Researcher: The target is an acyltransferase from Bacillales: MGLSNLLMKLKLIRLKKRGLKIGENCKIYDAHIDYGHCFLIEIGNEVTITNSSILAHDASTKQSLGKTKVGRVVIGDRVFIGWGSTVLPNVKIGKDVIVAAGSIVNKDIPEGVIVAGVPAKIIGKTSDYIEKNKLLMNEVPVFSKPWDQKTENEMKEMYEKLENNIGFDE

The starting design is a 71-residue minibinder: IEMDEEYRKALGETRGVEEEQMKTMEPKDVPRHDQWLAGLKFEAALVEVPETKRTLEEMIAALEKKLAEVR

The two are predicted to dock like this:
């Protein structure tokens, strides 16, 4: 286990003590989860969060109004939050949502959709995206070893096989 | 209390991994370890249990010393 993953494990233990609710089988990588207000955050089961921020407070009003904005954040089961995204206070994300990399989620997202952009907008259905890629797996290279277990020869083979198309890996 | 024990156990594992990585640190590794050091410092600032905070501070000091030697 790499040092960054161990740091995230430490952070999650501390966040849960502070009141974060998080379900089972989540994959949380390098996430910035609002410590001070994480008792307002609920994360479901099988959620993936990659190098993204989950915020339950917004201090932008503090200087002028003497108060910080706060709101609950609820992330449904099997949500994927892509690299470099931010979820803002007072947002509920339905189950089976994919948040594309680099998105800012400032409003509730219904279940089963893909959102992208700044601010994030619905761009399709998760089920359609998954079915499209399931069919694509029949036409492109598919590899099975985890990235950190590949030999030099396997990496070379992958490079050669992916000259003009995407593939799928572990 | 139980969460504190879970944290200390995880921190012990983390310390062991850090110590092993310091044994083979080269100048090319310094930027990665500088990022790790920043993460440790952020964690140490938030930890309130004195015993656990001291452990983090010891890890920080050891890493800073190693980085100064390798630079």
């Amino acid at each position: 286990m790499g040092l960054s993953n161990l740091l995230m494990k430490l952070k999650l233990i501390r966040l849960k003590k502070r009141g974060l609710k998080i379900g089972e089988n989540c994959k949380i990588y390098d996430a910035h989860i609002d410590y001070g207000h994480c008792f307002l955050i609920e994360i479901g089961n099988e959620v993936t969060i990659t190098n993204s921020s989950i915020l339950a407070h917004d201090a932008s009003t503090k200087q002028s109004l003497g108060k910080t904005k706060v709101g609950r954040v609820v992330i449904g089961d099997r949500v994927f939050i892509g690299w470099g995204s931010t979820v803002l206070p007072n947002v509920k994300i339905g189950k089976d949502v994919i948040v594309a990399a680099g998105s800012i989620v400032n409003k509730d997202i219904p279940e089963g959709v893909i959102v992208a952009g700044v601010p994030a907008k619905i761009i399709g259905k998760t089920s359609d995206y998954i079915e499209k890629n399931k069919l694509l797996m029949n036409e492109v290279p598919v590899f099975s070893k985890p990235w950190d277990q590949k030999t030099e020869n396997e990496m070379k083979e992958m490079y050669e096989k992916l000259e003009n198309n995407i593939g799928f890996d572990e | 209390i139980e969460m504190d024990e879970e944290y200390r156990k995880a921190l012990g594992e983390t310390r062991g991994v850090e110590e092993e990585q310091m044994k083979t640190m080269e100048p090319k590794d310094v930027p990665r370890h500088d990022q790790w050091l920043a993460g440790l410092k952020f964690e140490a600032a938030l930890v309130e249990v004195p015993e656990t905070k001291r452990t983090l501070e010891e890890m920080i000091a050891a890493l800073e010393k190693k980085l100064a030697e390798v630079r």

Where do they meet?

Modeller: Two binder helices lie against a helical stretch of the target, where Leu3, Leu6, Leu7, Leu10 and Ile13 offer a hydrophobic surface bordered by Lys9, Lys11, Arg14, Lys16 and Lys17. All structures and binding outcomes here are computed, not measured.

Researcher: Binder Met3, in the first helix, rests against target Lys16 and Lys17. What does Met3 to Tyr do?

Modeller: Predicted affinity increases greatly, and this candidate becomes the incumbent, the design that subsequent edits build on. Tyr3 keeps both lysine contacts and adds target Ile13. Its broad ring probably covers these aliphatic side chains better than methionine does.

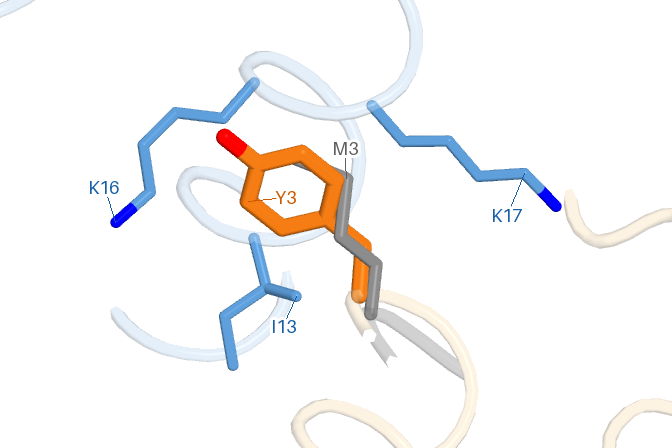
Binder Met3 to Tyr beside target Ile13, Lys16 and Lys17, with the old side chain gray, the new one orange and target residues blue. The close-ups each come from a single predicted structure, whose polar contacts are dashed; the discussion ignores those that don't recur across predictions.

Researcher: Binder Tyr7 now touches target Leu10, Ile13 and Arg14. What about Tyr7 to Phe?

Modeller: The modelled interface deteriorates sharply, so Tyr7 stays. Phenylalanine retains Leu10 and Ile13 but loses Arg14, and binder Tyr3 slips off Ile13. New contacts from binder Glu6 and Glu43 do not compensate. The hydroxyl may help seat the ring.

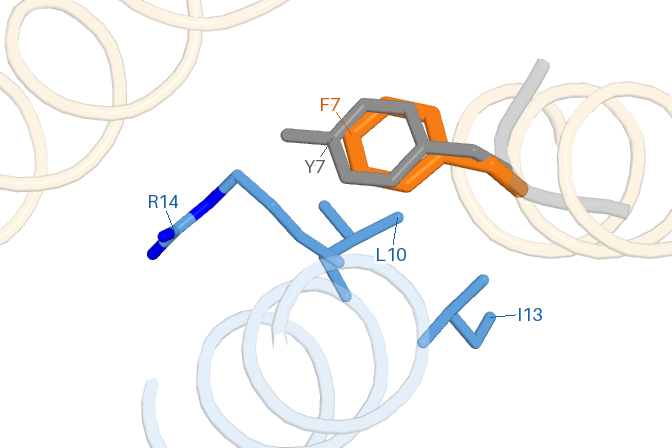
Binder Tyr7 to Phe, with target Leu10, Ile13 and Arg14.

Researcher: And Leu11 to Phe with Val49 to Leu? Binder Leu11 meets target Leu10, while Val49, in a loop, grazes target Lys17.

Modeller: That candidate is predicted to bind far more weakly and is set aside. Phe11 still meets Leu10, Leu49 has no lasting contact, and binder Tyr3 loses target Lys16. The added ring might disturb the packing, but neither edit can be blamed alone.

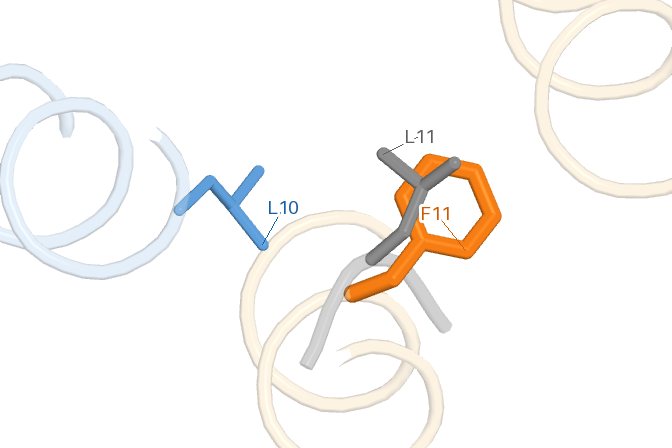
Binder Leu11 to Phe, with target Leu10.

Researcher: Binder Asp4 forms a salt bridge with target Lys17, and Leu46, in the second helix, lies against target Arg14 and Tyr35. How do Asp4 to Ala and Leu46 to Phe fare?

Modeller: The pair underperforms badly in silico, and the incumbent stands. Phe46 keeps the same partners, whereas Ala4 makes no stable contact. Losing the salt bridge is a plausible cause, though the bulkier ring could contribute.

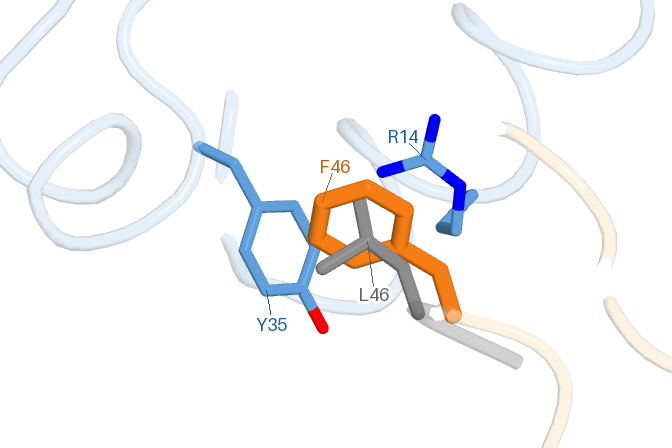
Binder Leu46 to Phe, with target Arg14 and Tyr35.

Researcher: Suppose Tyr7 to Phe comes with Thr14 to Ile. Binder Tyr7 contacts target Leu10, Ile13 and Arg14, and Thr14 contacts target Leu6 and Leu10.

Modeller: Predicted affinity decreases steeply, and neither edit is kept. The binder cannot be placed reliably, so there are no new contacts to interpret. The phenylalanine is already costly alone, which leaves the isoleucine's effect unknown.

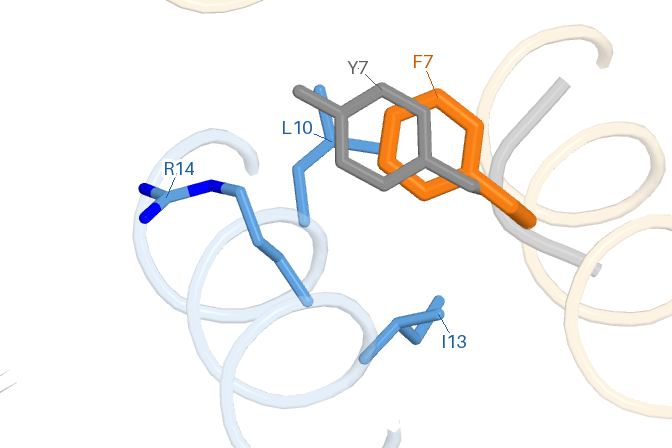
Binder Tyr7 to Phe in the paired candidate, with target Leu10, Ile13 and Arg14.

Researcher: What of Tyr7 to Trp, at that same patch, plus Gln21 to Tyr? Binder Gln21 touches target Leu3.

Modeller: This candidate falls far behind the incumbent in predicted affinity and is dropped. Its bound arrangement is also uncertain, so contacts cannot explain the result.

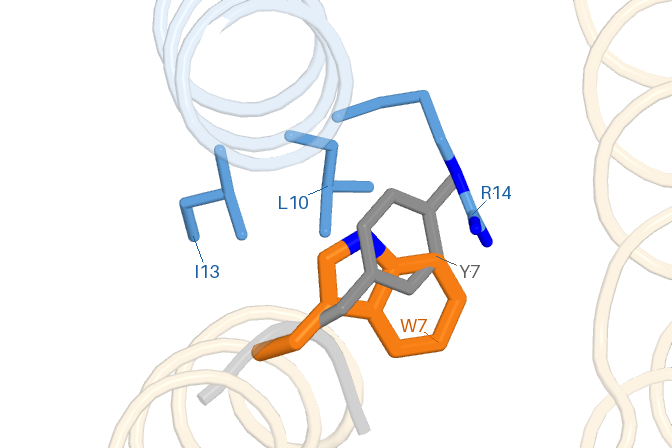
Binder Tyr7 to Trp, with target Leu10, Ile13 and Arg14.

Researcher: Binder Ile1 has no steady partner, and Trp36, in the second helix, leans on target Leu3 and Leu7. What follows from Ile1 to Ser and Trp36 to Ile?

Modeller: The modelled interface improves, and both edits enter the incumbent. Ser1 brushes target Lys17, while Ile36 keeps both leucines and adds target Ser4. Binder Glu13, Glu18 and Leu40 also gain packing against target Leu6, Leu3 and Leu7, respectively. A smaller residue at 36 may let the helices settle closer, although the serine's share is not isolated.

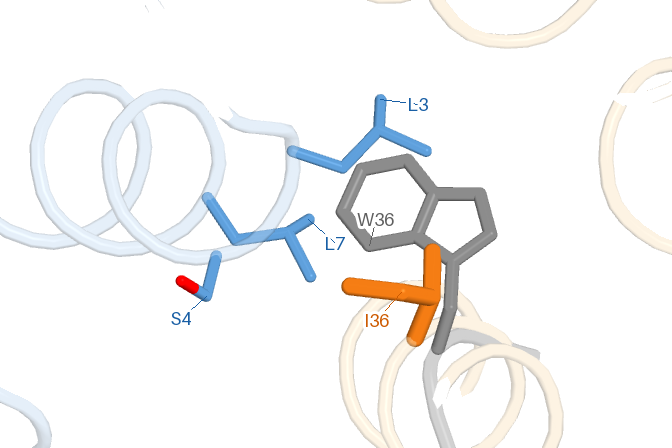
Binder Trp36 to Ile, with target Leu3, Ser4 and Leu7.

Researcher: So binder Glu18 now meets target Leu3, while Phe42 only skims target Arg14. What about Glu18 to Leu with Phe42 to Glu?

Modeller: The candidate is predicted to bind more tightly and becomes the incumbent. Leu18 stays against Leu3, and Glu42 forms a salt bridge with target Lys11. Either could account for the gain: one matches leucine with leucine, and the other puts an acid beside a positive charge.

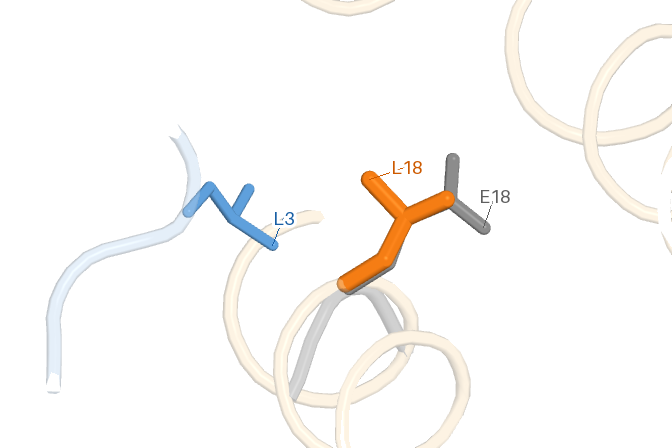
Binder Glu18 to Leu, with target Leu3.

Researcher: Binder Glu13 lies against target Leu6 and pairs with the charge of target Lys9. How does Glu13 to Thr compare?

Modeller: Predicted affinity is essentially unchanged, and Glu13 remains. Threonine loses the salt bridge and scarcely reaches Leu6, suggesting that these contacts contribute little overall.

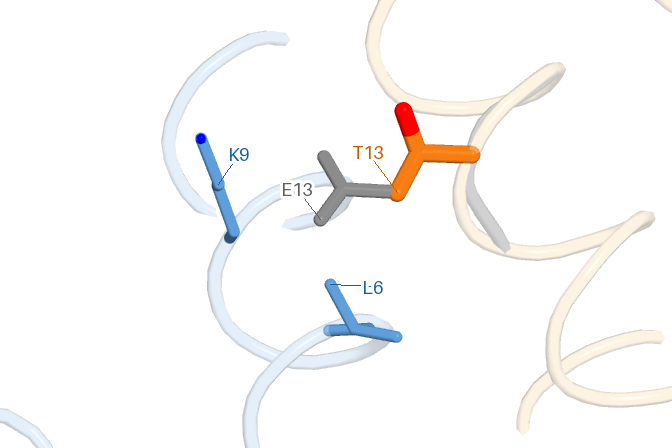
Binder Glu13 to Thr, with target Leu6 and Lys9.

Researcher: And Glu6 to His, where the binder's glutamate touches target Ile13?

Modeller: It performs about level in silico and is not adopted. Histidine touches the same isoleucine, so this contact apparently does not require a negative charge.

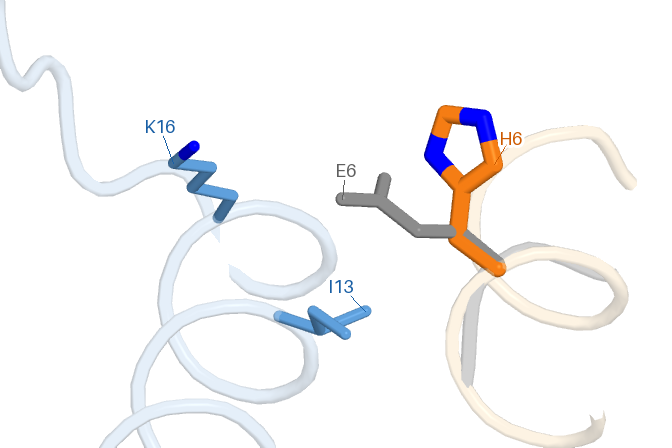
Binder Glu6 to His, with target Ile13 and Lys16.

Researcher: Binder Glu43 both packs against target Arg14 and forms a salt bridge with it, and binder Leu11 sits on target Leu10. What happens with Leu11 to Phe and Glu43 to Lys?

Modeller: The modelled interface deteriorates severely, and the incumbent holds. No dependable binding arrangement emerges. Lysine would replace attraction to Arg14 with repulsion, but Phe11 also appears in another poorly ranked candidate, so charge reversal may not be the whole explanation.

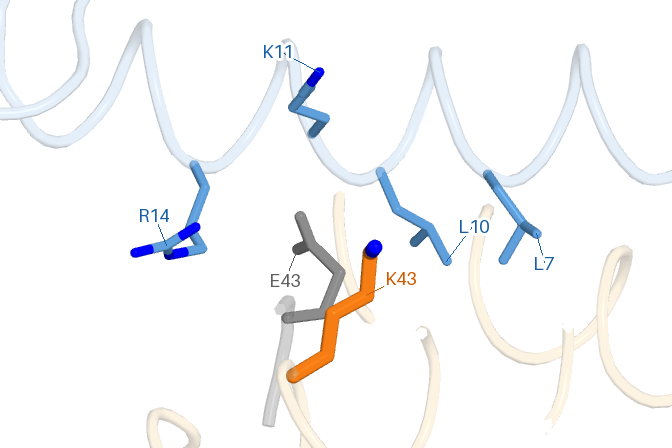
Binder Glu43 to Lys, with target Leu7, Leu10, Lys11 and Arg14.

Researcher: In this incumbent, binder Tyr7 contacts target Leu10 and Ile13, and Leu18 contacts target Leu3. What do Tyr7 to Trp and Leu18 to Ile give?

Modeller: Predicted affinity decreases, so neither is carried forward. Ile18 still meets Leu3. Trp7 touches target Ile13, Arg14 and Lys17 but leaves Leu10, and binder Leu46 loses target Tyr35. The larger ring seems to fit the tyrosine's place poorly, though Ile18 may share responsibility.

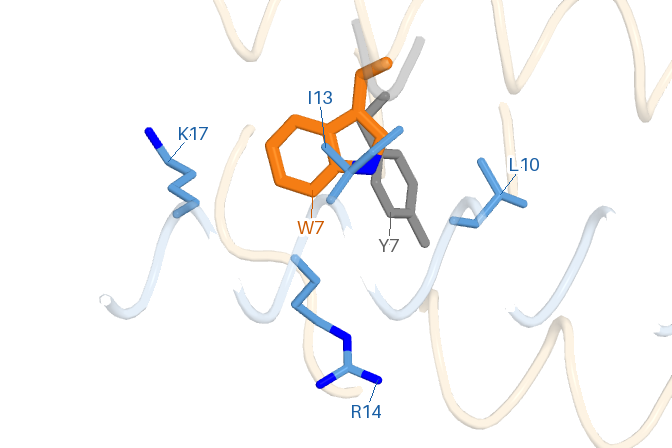
Binder Tyr7 to Trp, with target Leu10, Ile13, Arg14 and Lys17.

Researcher: Consider Tyr7 to Val with Ala10 to Gln. The binder's tyrosine covers target Leu10 and Ile13, and its alanine touches target Lys9.

Modeller: This candidate underperforms in silico and is left behind. Gln10 hydrogen-bonds to the backbone of target Leu6 and contacts target Lys9, Leu10 and Ile13, but Val7 hardly reaches the tyrosine's partners. Binder Asp4 and Glu13 lose their salt bridges, and Tyr3 loses target Lys16. Valine is probably too short, although the glutamine could also shift the helix.

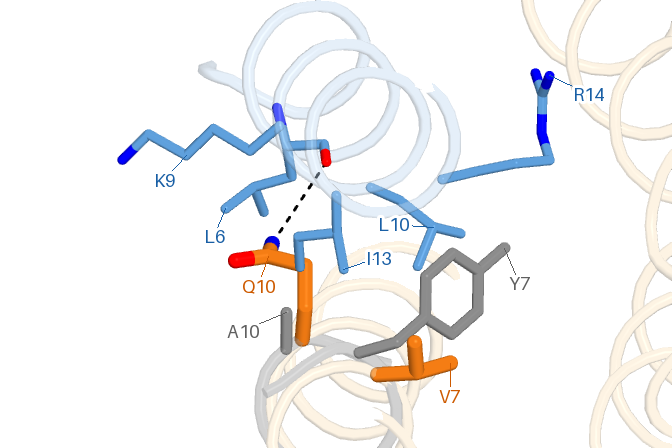
Binder Ala10 to Gln and Tyr7 to Val, with target Leu6, Lys9, Leu10, Ile13 and Arg14.

Researcher: Binder Val17, in the first helix, sits against target Leu3 and Leu6. What does Val17 to Tyr do?

Modeller: The modelled interface is about as good as before, and valine stays. Tyrosine keeps both leucines and reaches target Gly2, so there appears to be room for a ring but little reward.

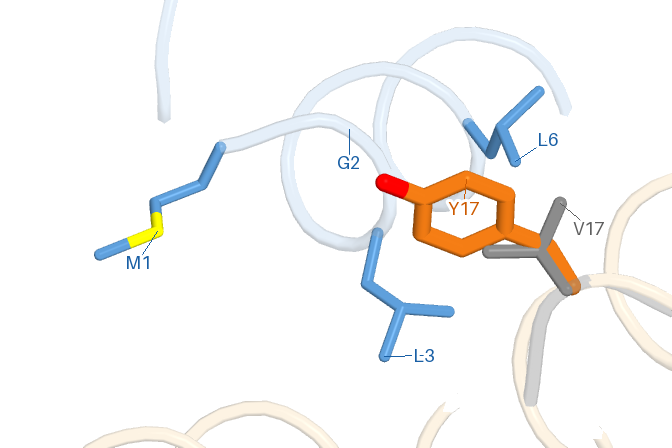
Binder Val17 to Tyr, with target Met1, Gly2, Leu3 and Leu6.

Researcher: And Val17 to Ala, beside those same target leucines?

Modeller: Predicted affinity hardly moves, leaving the incumbent in place. Alanine touches them only lightly. With both larger and smaller residues tolerated, this position probably carries little of the interface.

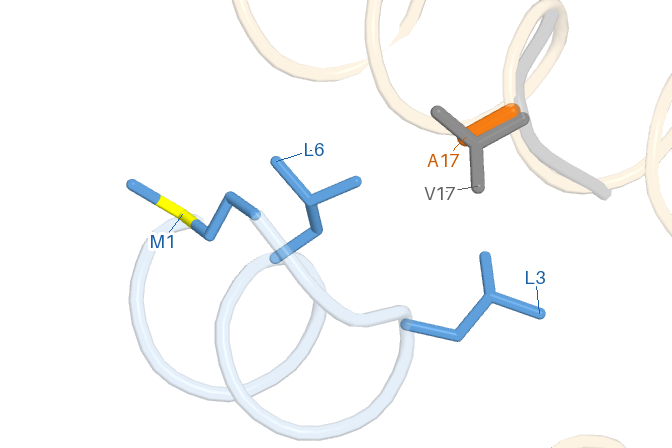
Binder Val17 to Ala, with target Met1, Leu3 and Leu6.

Researcher: What about Ala10 to Leu, where the binder's alanine meets target Lys9?

Modeller: It is predicted to bind about as tightly, so alanine is retained. Leucine adds target Leu10 and Ile13, but binder Glu13 loses its packing on target Leu6 and its salt bridge to Lys9. Gains and losses may cancel, or both may be small.

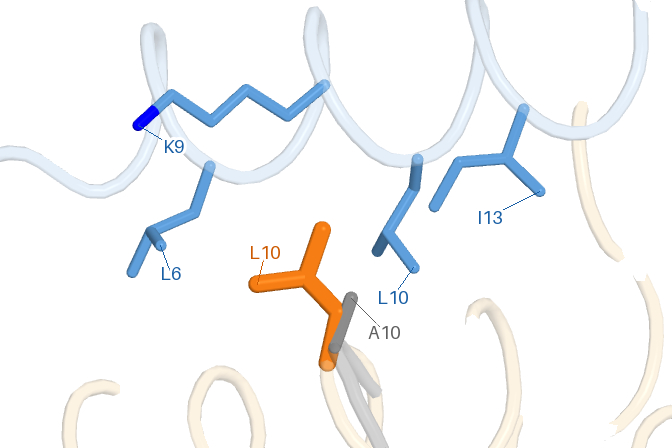
Binder Ala10 to Leu, with target Leu6, Lys9, Leu10 and Ile13.

Researcher: Which design ranks highest overall?

Modeller: The incumbent carrying Ile1 to Ser, Met3 to Tyr, Glu18 to Leu, Trp36 to Ile and Phe42 to Glu. It far outperforms the start in silico, and its interface is confidently predicted.

Its sequence is: SEYDEEYRKALGETRGVLEEQMKTMEPKDVPRHDQILAGLKEEAALVEVPETKRTLEEMIAALEKKLAEVR

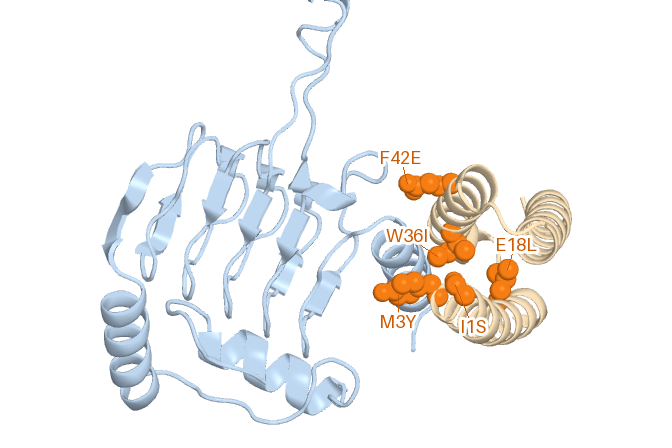
The whole final complex, with the target pale blue, the binder pale orange and side chains that differ from the start as orange spheres.

Researcher: What does this target want from a binder?

Modeller: The predictions favor well-fitted packing along the hydrophobic surface, with acids facing its positive border. The clearest evidence is for tyrosine at binder positions 3 and 7, the first covering target Ile13, Lys16 and Lys17, the second target Leu10 and Ile13.

Paired edits give less direct support to aliphatic side chains, binder Leu18 and Ile36, around target Leu3 and Leu7. The same holds for binder Asp4, Glu42 and Glu43, opposite target Lys17, Lys11 and Arg14, respectively. Binder positions 6, 10, 13 and 17 tolerate the single edits tried, and extra contacts there bring no clear predicted gain.

The predictions argue against replacing binder Tyr7, even with phenylalanine. More tentatively, they disfavor phenylalanine at binder positions 11 or 46, removing the charge at 4, and reversing it at 43.